# Nanobody variants against a bacterial YCII-related domain-containing protein

A leucine on a helix of the target, a bacterial YCII-related domain-containing protein, lies at the centre of this site, with charged side chains on either side of it. The binder is a nanobody (VHH) of 122 residues. All structures and effects on binding described here are computed predictions, not laboratory measurements.

Target sequence: MKKYIFITPEGNTTAPNGDEVENMQVIGIVEEVADENEALKKLLLENDWIFDTEFNIAEFICHEII

Starting nanobody sequence: QVQLVESGGGLVQPGGSLRLSCAASGFDFSDYFMTWVRQAPGKGPEWIADIEGGSPAIRDDSTKGRFTISRDNAKNTLYLQMTSLKPEDTALYYCTAISDEDSRHPDFRYYRGPGTQVTVSS

Predicted starting complex, target first:
């Protein structure tokens, strides 16, 4: 069983000079899953607040972690 | 219109049994990945069981051997049979339907019912 972190490049913050800059945001960490597809399903099922956001699930970046 | 309506919850003593039902309409039920998720007071949602096609799975070790998921495609109904219930099983139980698309696919669909309360108390 594996552990995964999901991050997104979506979302901006205002830099001190007033410019909007893209920042990486952590969506969540999912444990005890077999692969990335199961990890994404678990993420969504256990964090359904994601569906109340404007985040695009297709932009989520998934990394296996230790 | 998609609808998922859970029923069968209630108050039960420890060691008791309940059968939850989830009546589905508005989509092709047999093509969907169906799940049970529960949320205990003060805790986040917990994915406990799913069934893809006819292949059931229990995702939570604490309910393994006590809970059984099944579906009846002729009735568009998902079931959760719960036995040997414990106070820690107290939660809002809701079903979800996930389309048979890759979760990143633009045609991906997620539906969630309002839930049915299960309370296990002595």
């Amino acid at each position: 069983m594996k552990k995964y972190i999901f991050i997104t490049p979506e979302g901006n913050t205002t830099a001190p000079n007033g410019d909007e800059v893209e920042n990486m945001q952590v969506i969540g960490i999912v444990e005890e899953v077999a692969d990335e597809n199961e990890a994404l399903k678990k993420l969504l099922l256990e964090n359904d607040w994601i569906f109340d956001t404007e985040f695009n699930i297709a932009e989520f970046i998934c990394h296996e972690i230790i | 219109q998609v609808q998922l309506v859970e029923s069968g919850g209630g108050l039960v003593q420890p060691g008791g049994s309940l059968r939850l039902s989830c009546a589905a309409s508005g989509f092709d039920f047999s093509d969907y990945f169906m799940t049970w998720v529960r949320q205990a007071p003060g805790k986040g949602p917990e994915w406990i069981a799913d069934i893809e096609g006819g292949s059931p799975a229990i995702r939570d070790d604490s309910t393994k051997g006590r809970f059984t998921i099944s579906r009846d495609n002729a009735k568009n109904t998902l079931y959760l049979q719960m036995t040997s219930l414990k106070p820690e099983d107290t939660a809002l139980y809701y079903c979800t339907a996930i389309s048979d698309e890759d979760s990143r696919h633009p045609d991906f669909r997620y539906y969630r019912g309002p839930g049915t309360q299960v309370t296990v108390s002595s």

Residues are numbered sequentially along each chain, not by an antibody scheme. The central leucine is the target's Leu45, and the starting nanobody surrounds it with Thr35, Val37, Trp47, Thr96 and Ile98. On its flanks, the binder's Arg59 and Arg112 form salt bridges with the target's Glu38 and Asp48, respectively. The CDR3 loop also reaches the target's Leu40, Leu44, Phe51, Ala58 and Phe60. Each variant is made from the best design so far and compared with it.

1. With tryptophan in place of Arg104 in the binder's CDR3, the modelled interaction stays about the same. Arginine lies against the target's Leu40 and Ala58 and hydrogen-bonds to the backbone of Phe60, whereas tryptophan only grazes Glu36 and Ala58. The contacts do not explain why this loss costs so little. The starting design is kept.

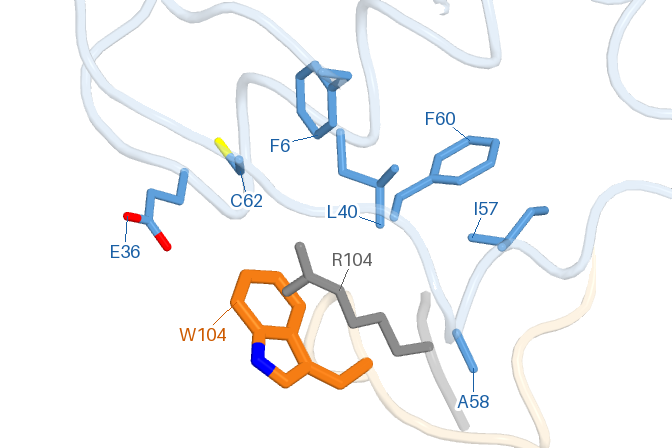
Tryptophan (orange) in place of the binder's Arg104 (gray), with target residues in blue, including Glu36, Leu40, Ala58 and Phe60. Each close-up shows one of several predicted models, with close polar atoms joined by dashes; the discussion ignores those that don't recur across predictions.

2. Tryptophan in place of Thr35, in CDR1, makes the modelled interaction much weaker. Threonine sits directly against the target's Leu45, and with tryptophan there the nanobody has no reliable predicted placement. The double ring is probably too large for the space beside the leucine. Thr35 stays.

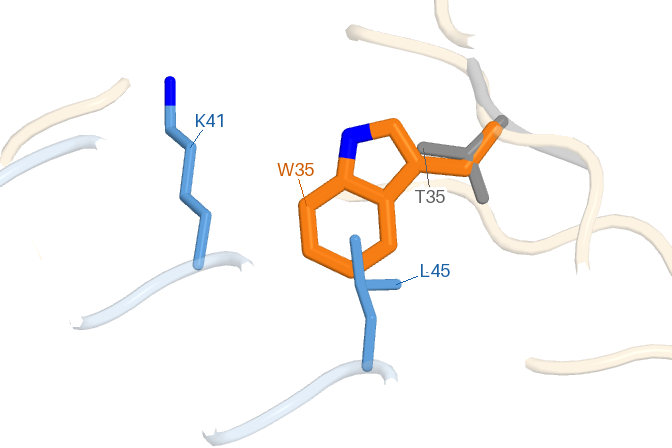
Tryptophan in place of Thr35, laid onto the earlier design's pose, with the target's Lys41 and Leu45.

3. Threonine in place of Ala57, in CDR2, strengthens the modelled interaction. Neither residue makes lasting contact with the target, so direct contacts do not account for the gain. An effect on the shape of the loop is possible but not established. This variant becomes the best design so far.

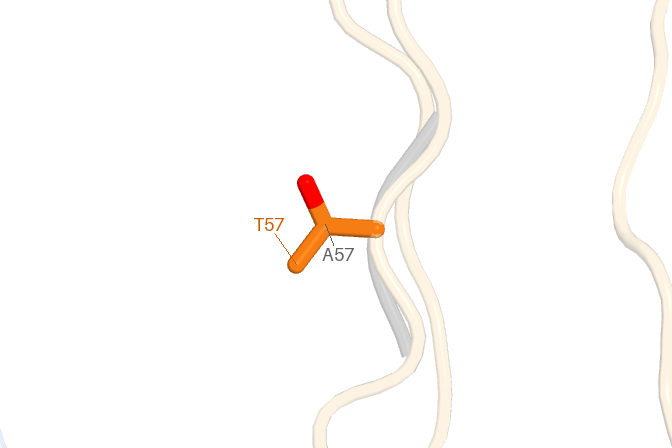
Threonine in place of the binder's Ala57, with no target residue near enough to be drawn.

4. With glutamine in place of Thr96, at the base of CDR3, the modelled interaction gets far weaker. Threonine is part of the lining around the target's Leu45, and the variant cannot be positioned on the target with confidence. A longer side chain ending in a polar amide may be hard to bury beside a leucine, which offers it no hydrogen-bond partner. The swap is dropped.

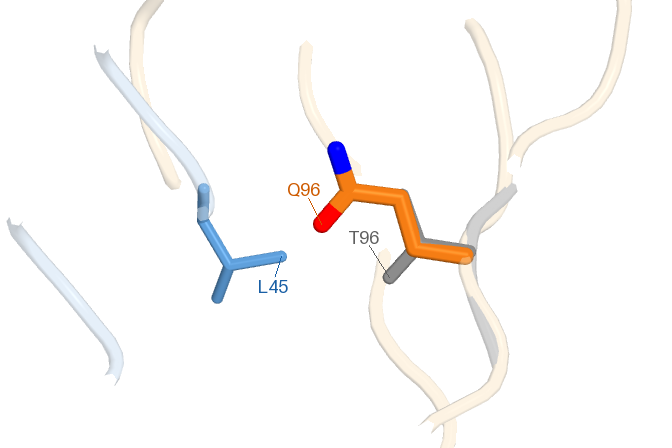
Glutamine in place of Thr96, overlaid on the earlier design's pose, with the target's Leu45.

5. Threonine in place of Asp102, in CDR3, leaves the modelled interaction essentially unchanged. The position has no consistent contact with the target before or after, which may be why losing its negative charge matters little. The design keeps Asp102.

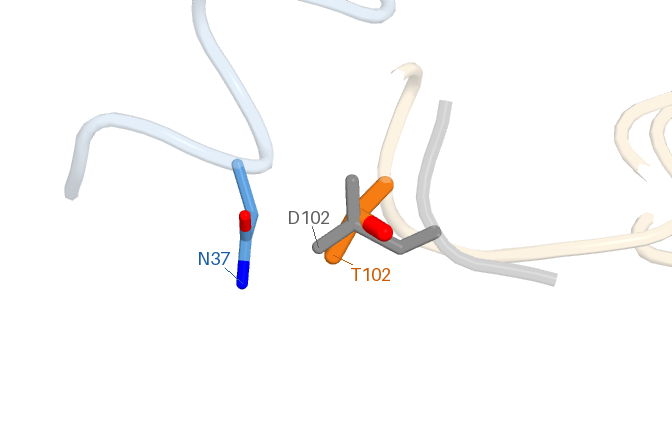
Threonine in place of Asp102, shown with the target's Asn37.

6. Arginine in place of Tyr110, in CDR3, weakens the modelled interaction. In the best design so far, tyrosine rests against the target's Asp48 and Phe51 and hydrogen-bonds to Asp48. Arginine still touches Phe51 and forms a salt bridge with Asp48, while the binder's Arg112 adds packing against that aspartate. Because Arg112 already pairs with Asp48, more positive charge may add too little to make up for the lost ring. Tyr110 is retained.

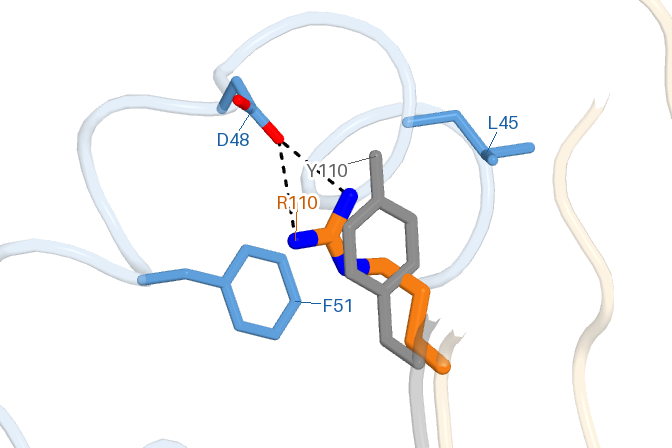
Arginine in place of Tyr110, with the target's Leu45, Asp48 and Phe51.

7. A variant with tyrosine in place of Arg59, in CDR2, has a much weaker modelled interaction. Arginine touches the target's Glu38 and forms a salt bridge with it, while the variant's predicted pose is too uncertain to assign contacts. A neutral ring cannot supply the charge pairing, which is a likely reason for the loss. Arg59 stays.

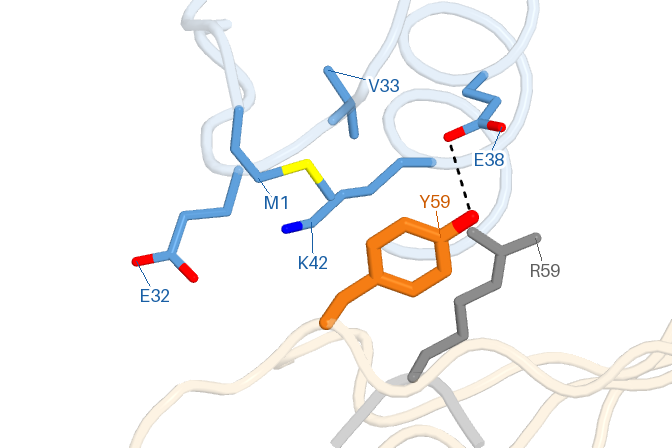
Tyrosine in place of Arg59, with target residues including Glu32, Glu38 and Lys42.

8. With glutamine in place of Tyr110 in CDR3, the modelled interaction weakens sharply. Tyrosine engages both Asp48 and Phe51 of the target, and no dependable arrangement of the complex emerges with glutamine. An amide could in principle donate a hydrogen bond to the aspartate, but it probably lacks the reach and broad surface to serve both partners. The design again keeps tyrosine.

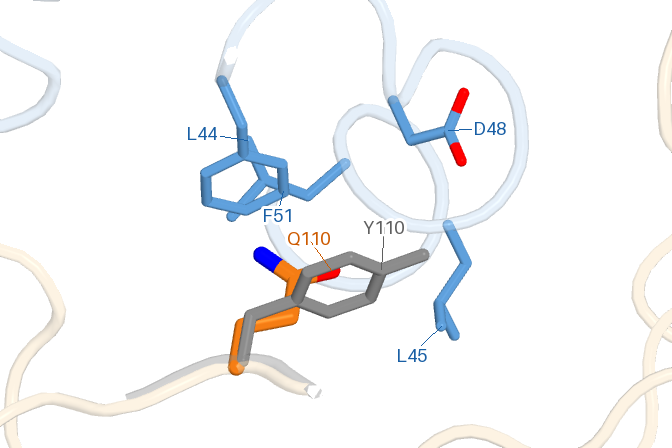
Glutamine in place of Tyr110, laid onto the earlier design's pose, with the target's Leu44, Leu45, Asp48 and Phe51.

9. Leucine in place of Ile98, in CDR3, makes the modelled interaction stronger. Both side chains press against the target's Leu45, so the contacts alone do not separate them. They are equal in size, but leucine branches one carbon farther from the backbone, and that shape may fit more comfortably here. Leu98 is carried forward along with the binder's Thr57.

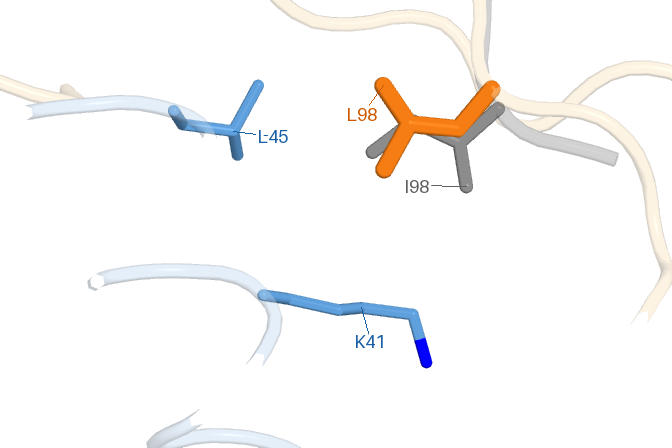
Leucine in place of Ile98, with the target's Lys41 and Leu45.

10. With glutamate in place of Ser103, in CDR3, the modelled interaction gets stronger. Serine touches only the target's Leu40. Glutamate keeps that contact, extends along Lys41 and Leu44, and forms a salt bridge with Lys41. It appears to suit this stretch of helix because its carbon chain can lie on the leucines while its carboxylate meets the lysine. Glu103 joins Thr57 and Leu98 in the best design so far.

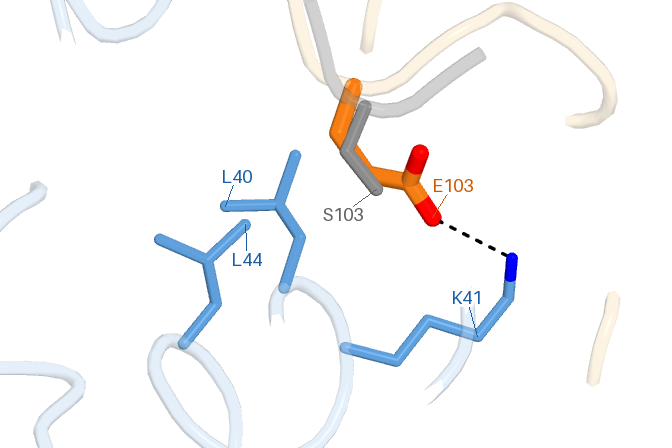
Glutamate in place of Ser103, with the target's Leu40, Lys41 and Leu44.

11. Glutamate in place of Arg59, in CDR2, leaves the modelled interaction far weaker. The salt bridge with the target's Glu38 gives way to negative charges close together, and the binder's Glu103 also loses its bridge to the target's Lys41. Repulsion probably contributes, but the large loss with neutral tyrosine suggests that removing arginine is costly in itself. Arg59 is kept.

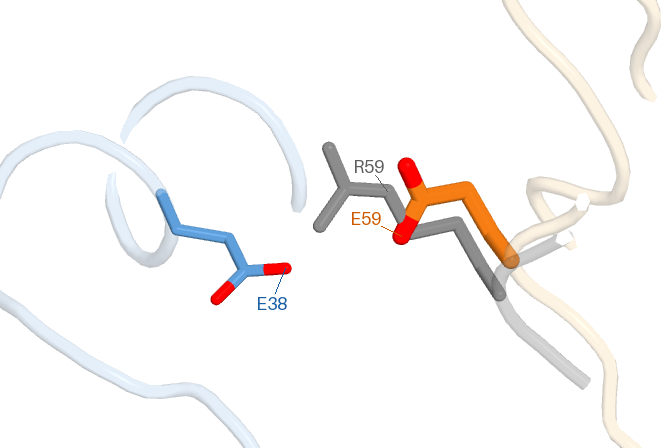
Glutamate in place of Arg59, with the target's Glu38.

12. Tryptophan in place of Thr96, in CDR3, gives a weaker modelled interaction. Like threonine, it touches the target's Leu45, and it also reaches Asp48 and Phe51. However, the binder's Thr35 comes away from Leu45, and its Tyr110 loses both packing and hydrogen bonding with Asp48. The ring seems to gain contacts at its neighbours' expense. Since the smaller glutamine fares worse, polarity may matter here as well as size. Thr96 remains.

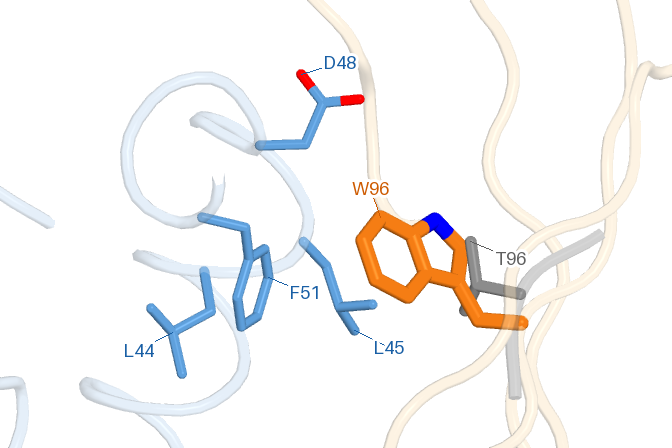
Tryptophan in place of Thr96, with the target's Leu44, Leu45, Asp48 and Phe51.

13. Tryptophan in place of Arg104, now in a binder carrying Thr57, Leu98 and Glu103, weakens the modelled interaction. Arginine here lies against the target's Leu40, Ile57 and Ala58 and hydrogen-bonds to the backbone of Ile57 and Phe60. Tryptophan retains only the packing with Leu40 and Ile57. Next to it, the binder's Glu103 loses contact with the target's Leu40 and Lys41, salt bridge included. That bridge is absent from the starting design, which may explain why the same swap is neutral in variant 1. Arg104 stays.

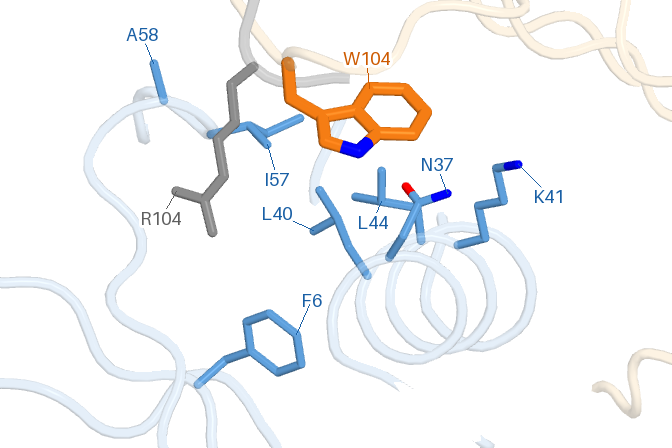
Tryptophan in place of Arg104, with target residues including Leu40, Lys41, Ile57 and Ala58.

14. With isoleucine in place of Thr35, in CDR1, the modelled interaction gets weaker. Either residue touches the target's Leu45. Elsewhere, the binder's Phe108 gains contact with the target's Leu44 and the binder's Arg112 hydrogen-bonds to the Leu45 backbone, but the hydrogen bond from Tyr110 to the target's Asp48 disappears. Even a little extra bulk may shift how the helix sits on the nanobody. The swap is set aside.

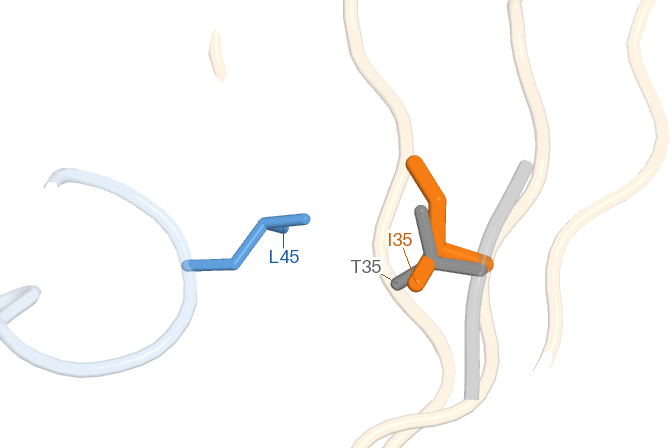
Isoleucine in place of Thr35, with the target's Leu45.

15. Leucine in place of the binder's Thr35 makes the modelled interaction much weaker. Contact with the target's Leu45 persists, so the contacts offer no explanation. Taken with isoleucine and tryptophan, the result suggests a tight space that suits a small residue branched near the backbone. Isoleucine shares that branching with threonine and loses the least. Thr35 is retained.

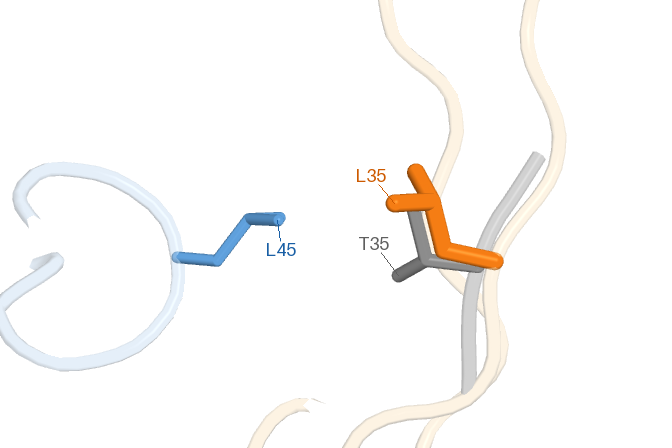
Leucine in place of Thr35, with the target's Leu45.

16. Tyrosine in place of Phe33, in CDR1, makes no appreciable difference to the modelled interaction. Both rings lie against the target's Lys41, and the variant adds a hydrogen bond from the binder's Arg104 to the backbone of the target's Ala58. The ring seems to do the work at this position, with the hydroxyl simply tolerated. The design keeps Phe33.

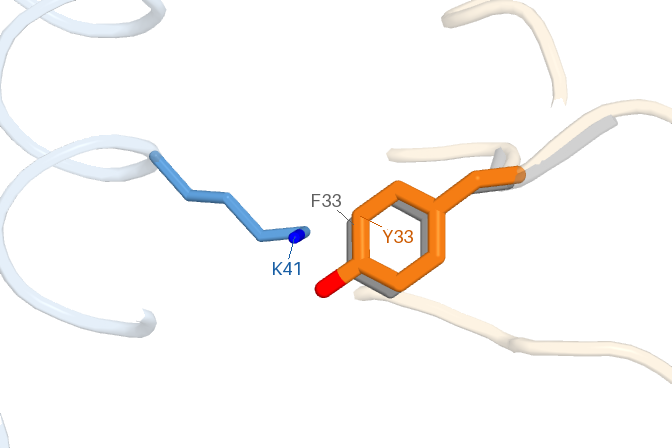
Tyrosine in place of Phe33, with the target's Lys41.

17. With isoleucine in place of Tyr110, in CDR3, the modelled interaction weakens. Isoleucine touches the target's Leu45 and Phe51, but its side chain cannot hydrogen-bond to Asp48. Nearby packing changes too: the binder's Leu98 trades the target's Leu45 for Lys41, and the binder's Phe108 trades Phe51 for Leu44. Hydrophobic contact alone appears not to replace tyrosine, which stays.

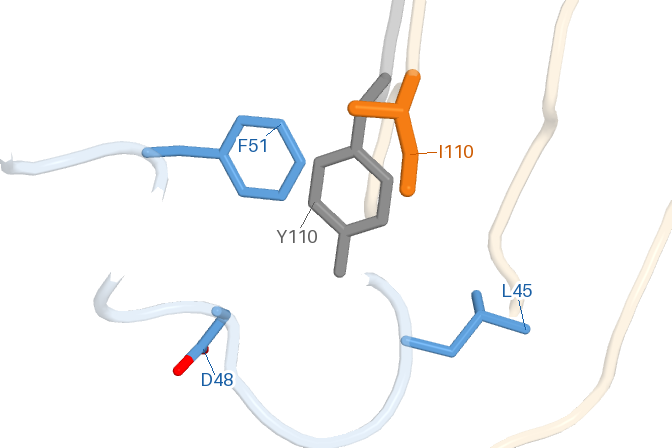
Isoleucine in place of Tyr110, with the target's Leu45, Asp48 and Phe51.

18. Tyrosine in place of Phe108, in CDR3, results in a weaker modelled interaction. Each ring meets the target's Phe51, but in the variant the binder's Arg104 no longer touches the target's Leu40. The added hydroxyl gains no hydrogen bond to the target and may unsettle the loop over this nonpolar patch. Phe108 is kept.

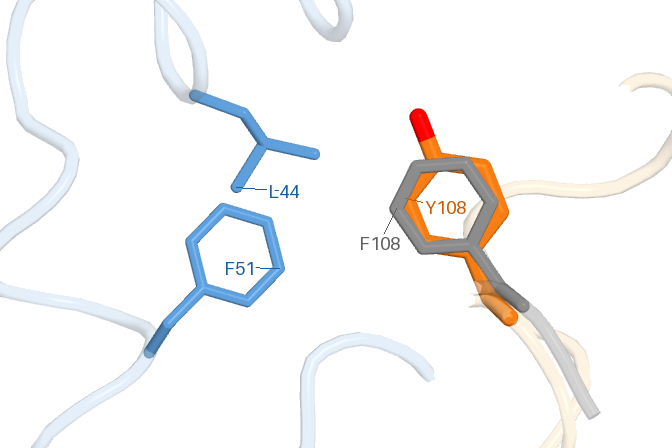
Tyrosine in place of Phe108, with the target's Leu44 and Phe51.

19. Valine in place of Tyr110, in CDR3, greatly weakens the modelled interaction. It touches the target's Phe51 but gives up Asp48. The binder's Phe108 shifts from the target's Phe51 to Leu44, Leu98 picks up the target's Lys41, and Arg104 loses its packing against the target's Ile57. Being shorter than isoleucine, valine probably leaves more of the ring's space unfilled. The swap is not carried forward.

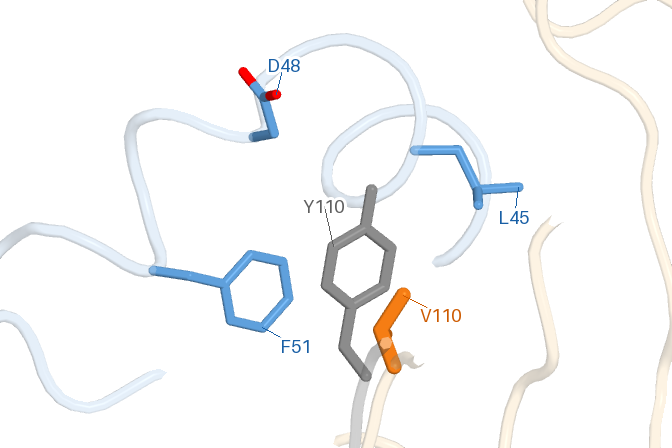
Valine in place of Tyr110, with the target's Leu45, Asp48 and Phe51.

The best design overall is variant 10, with threonine in place of Ala57, leucine in place of Ile98 and glutamate in place of Ser103. Its modelled interaction is much stronger than that of the starting nanobody, and its interface is predicted with confidence.

Final nanobody sequence: QVQLVESGGGLVQPGGSLRLSCAASGFDFSDYFMTWVRQAPGKGPEWIADIEGGSPTIRDDSTKGRFTISRDNAKNTLYLQMTSLKPEDTALYYCTALSDEDERHPDFRYYRGPGTQVTVSS

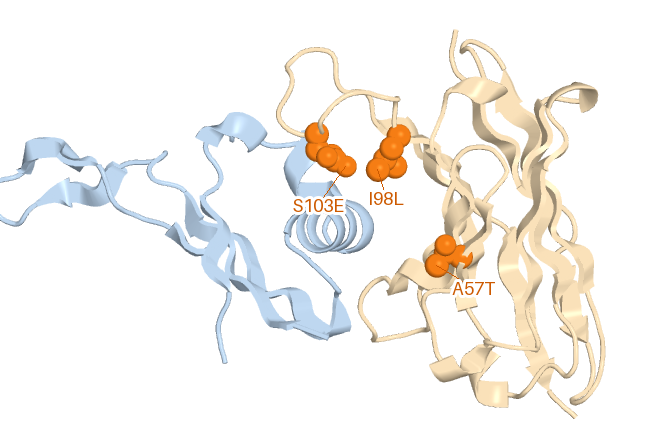
The whole final complex, with the target in pale blue, the binder in pale orange and the side chains that differ from the start as orange spheres.

The predictions favor a close, uncrowded fit around the target's Leu45, built from the binder's Thr35, Val37, Trp47, Thr96 and Leu98. Threonine outperforms every larger residue tried at binder positions 35 and 96, and leucine is preferred to isoleucine at 98. In the framework, Trp47 runs along the helix and, with Pro45, meets the target's Glu46, though no variant tests these residues. Threonine is also favored over alanine at binder position 57, for reasons the contacts do not reveal.

Around that centre, the predictions favor complementary charges: the binder's Arg59 opposite Glu38 and its Glu103 opposite Lys41, alongside the untested pairing of Arg112 with the target's Asp48. CDR3 does best with Arg104 reaching the target's backbone, Phe108 against the target's Phe51, and Tyr110 offering both a ring to Phe51 and a hydrogen bond to Asp48. At binder position 33, either phenylalanine or tyrosine serves. On this computed evidence, the changes to avoid in the binder are extra bulk at 35 or 96, loss of the positive charge at 59, tryptophan at 104 beside Glu103, a hydroxyl on the ring at 108, and nonaromatic replacements at 110.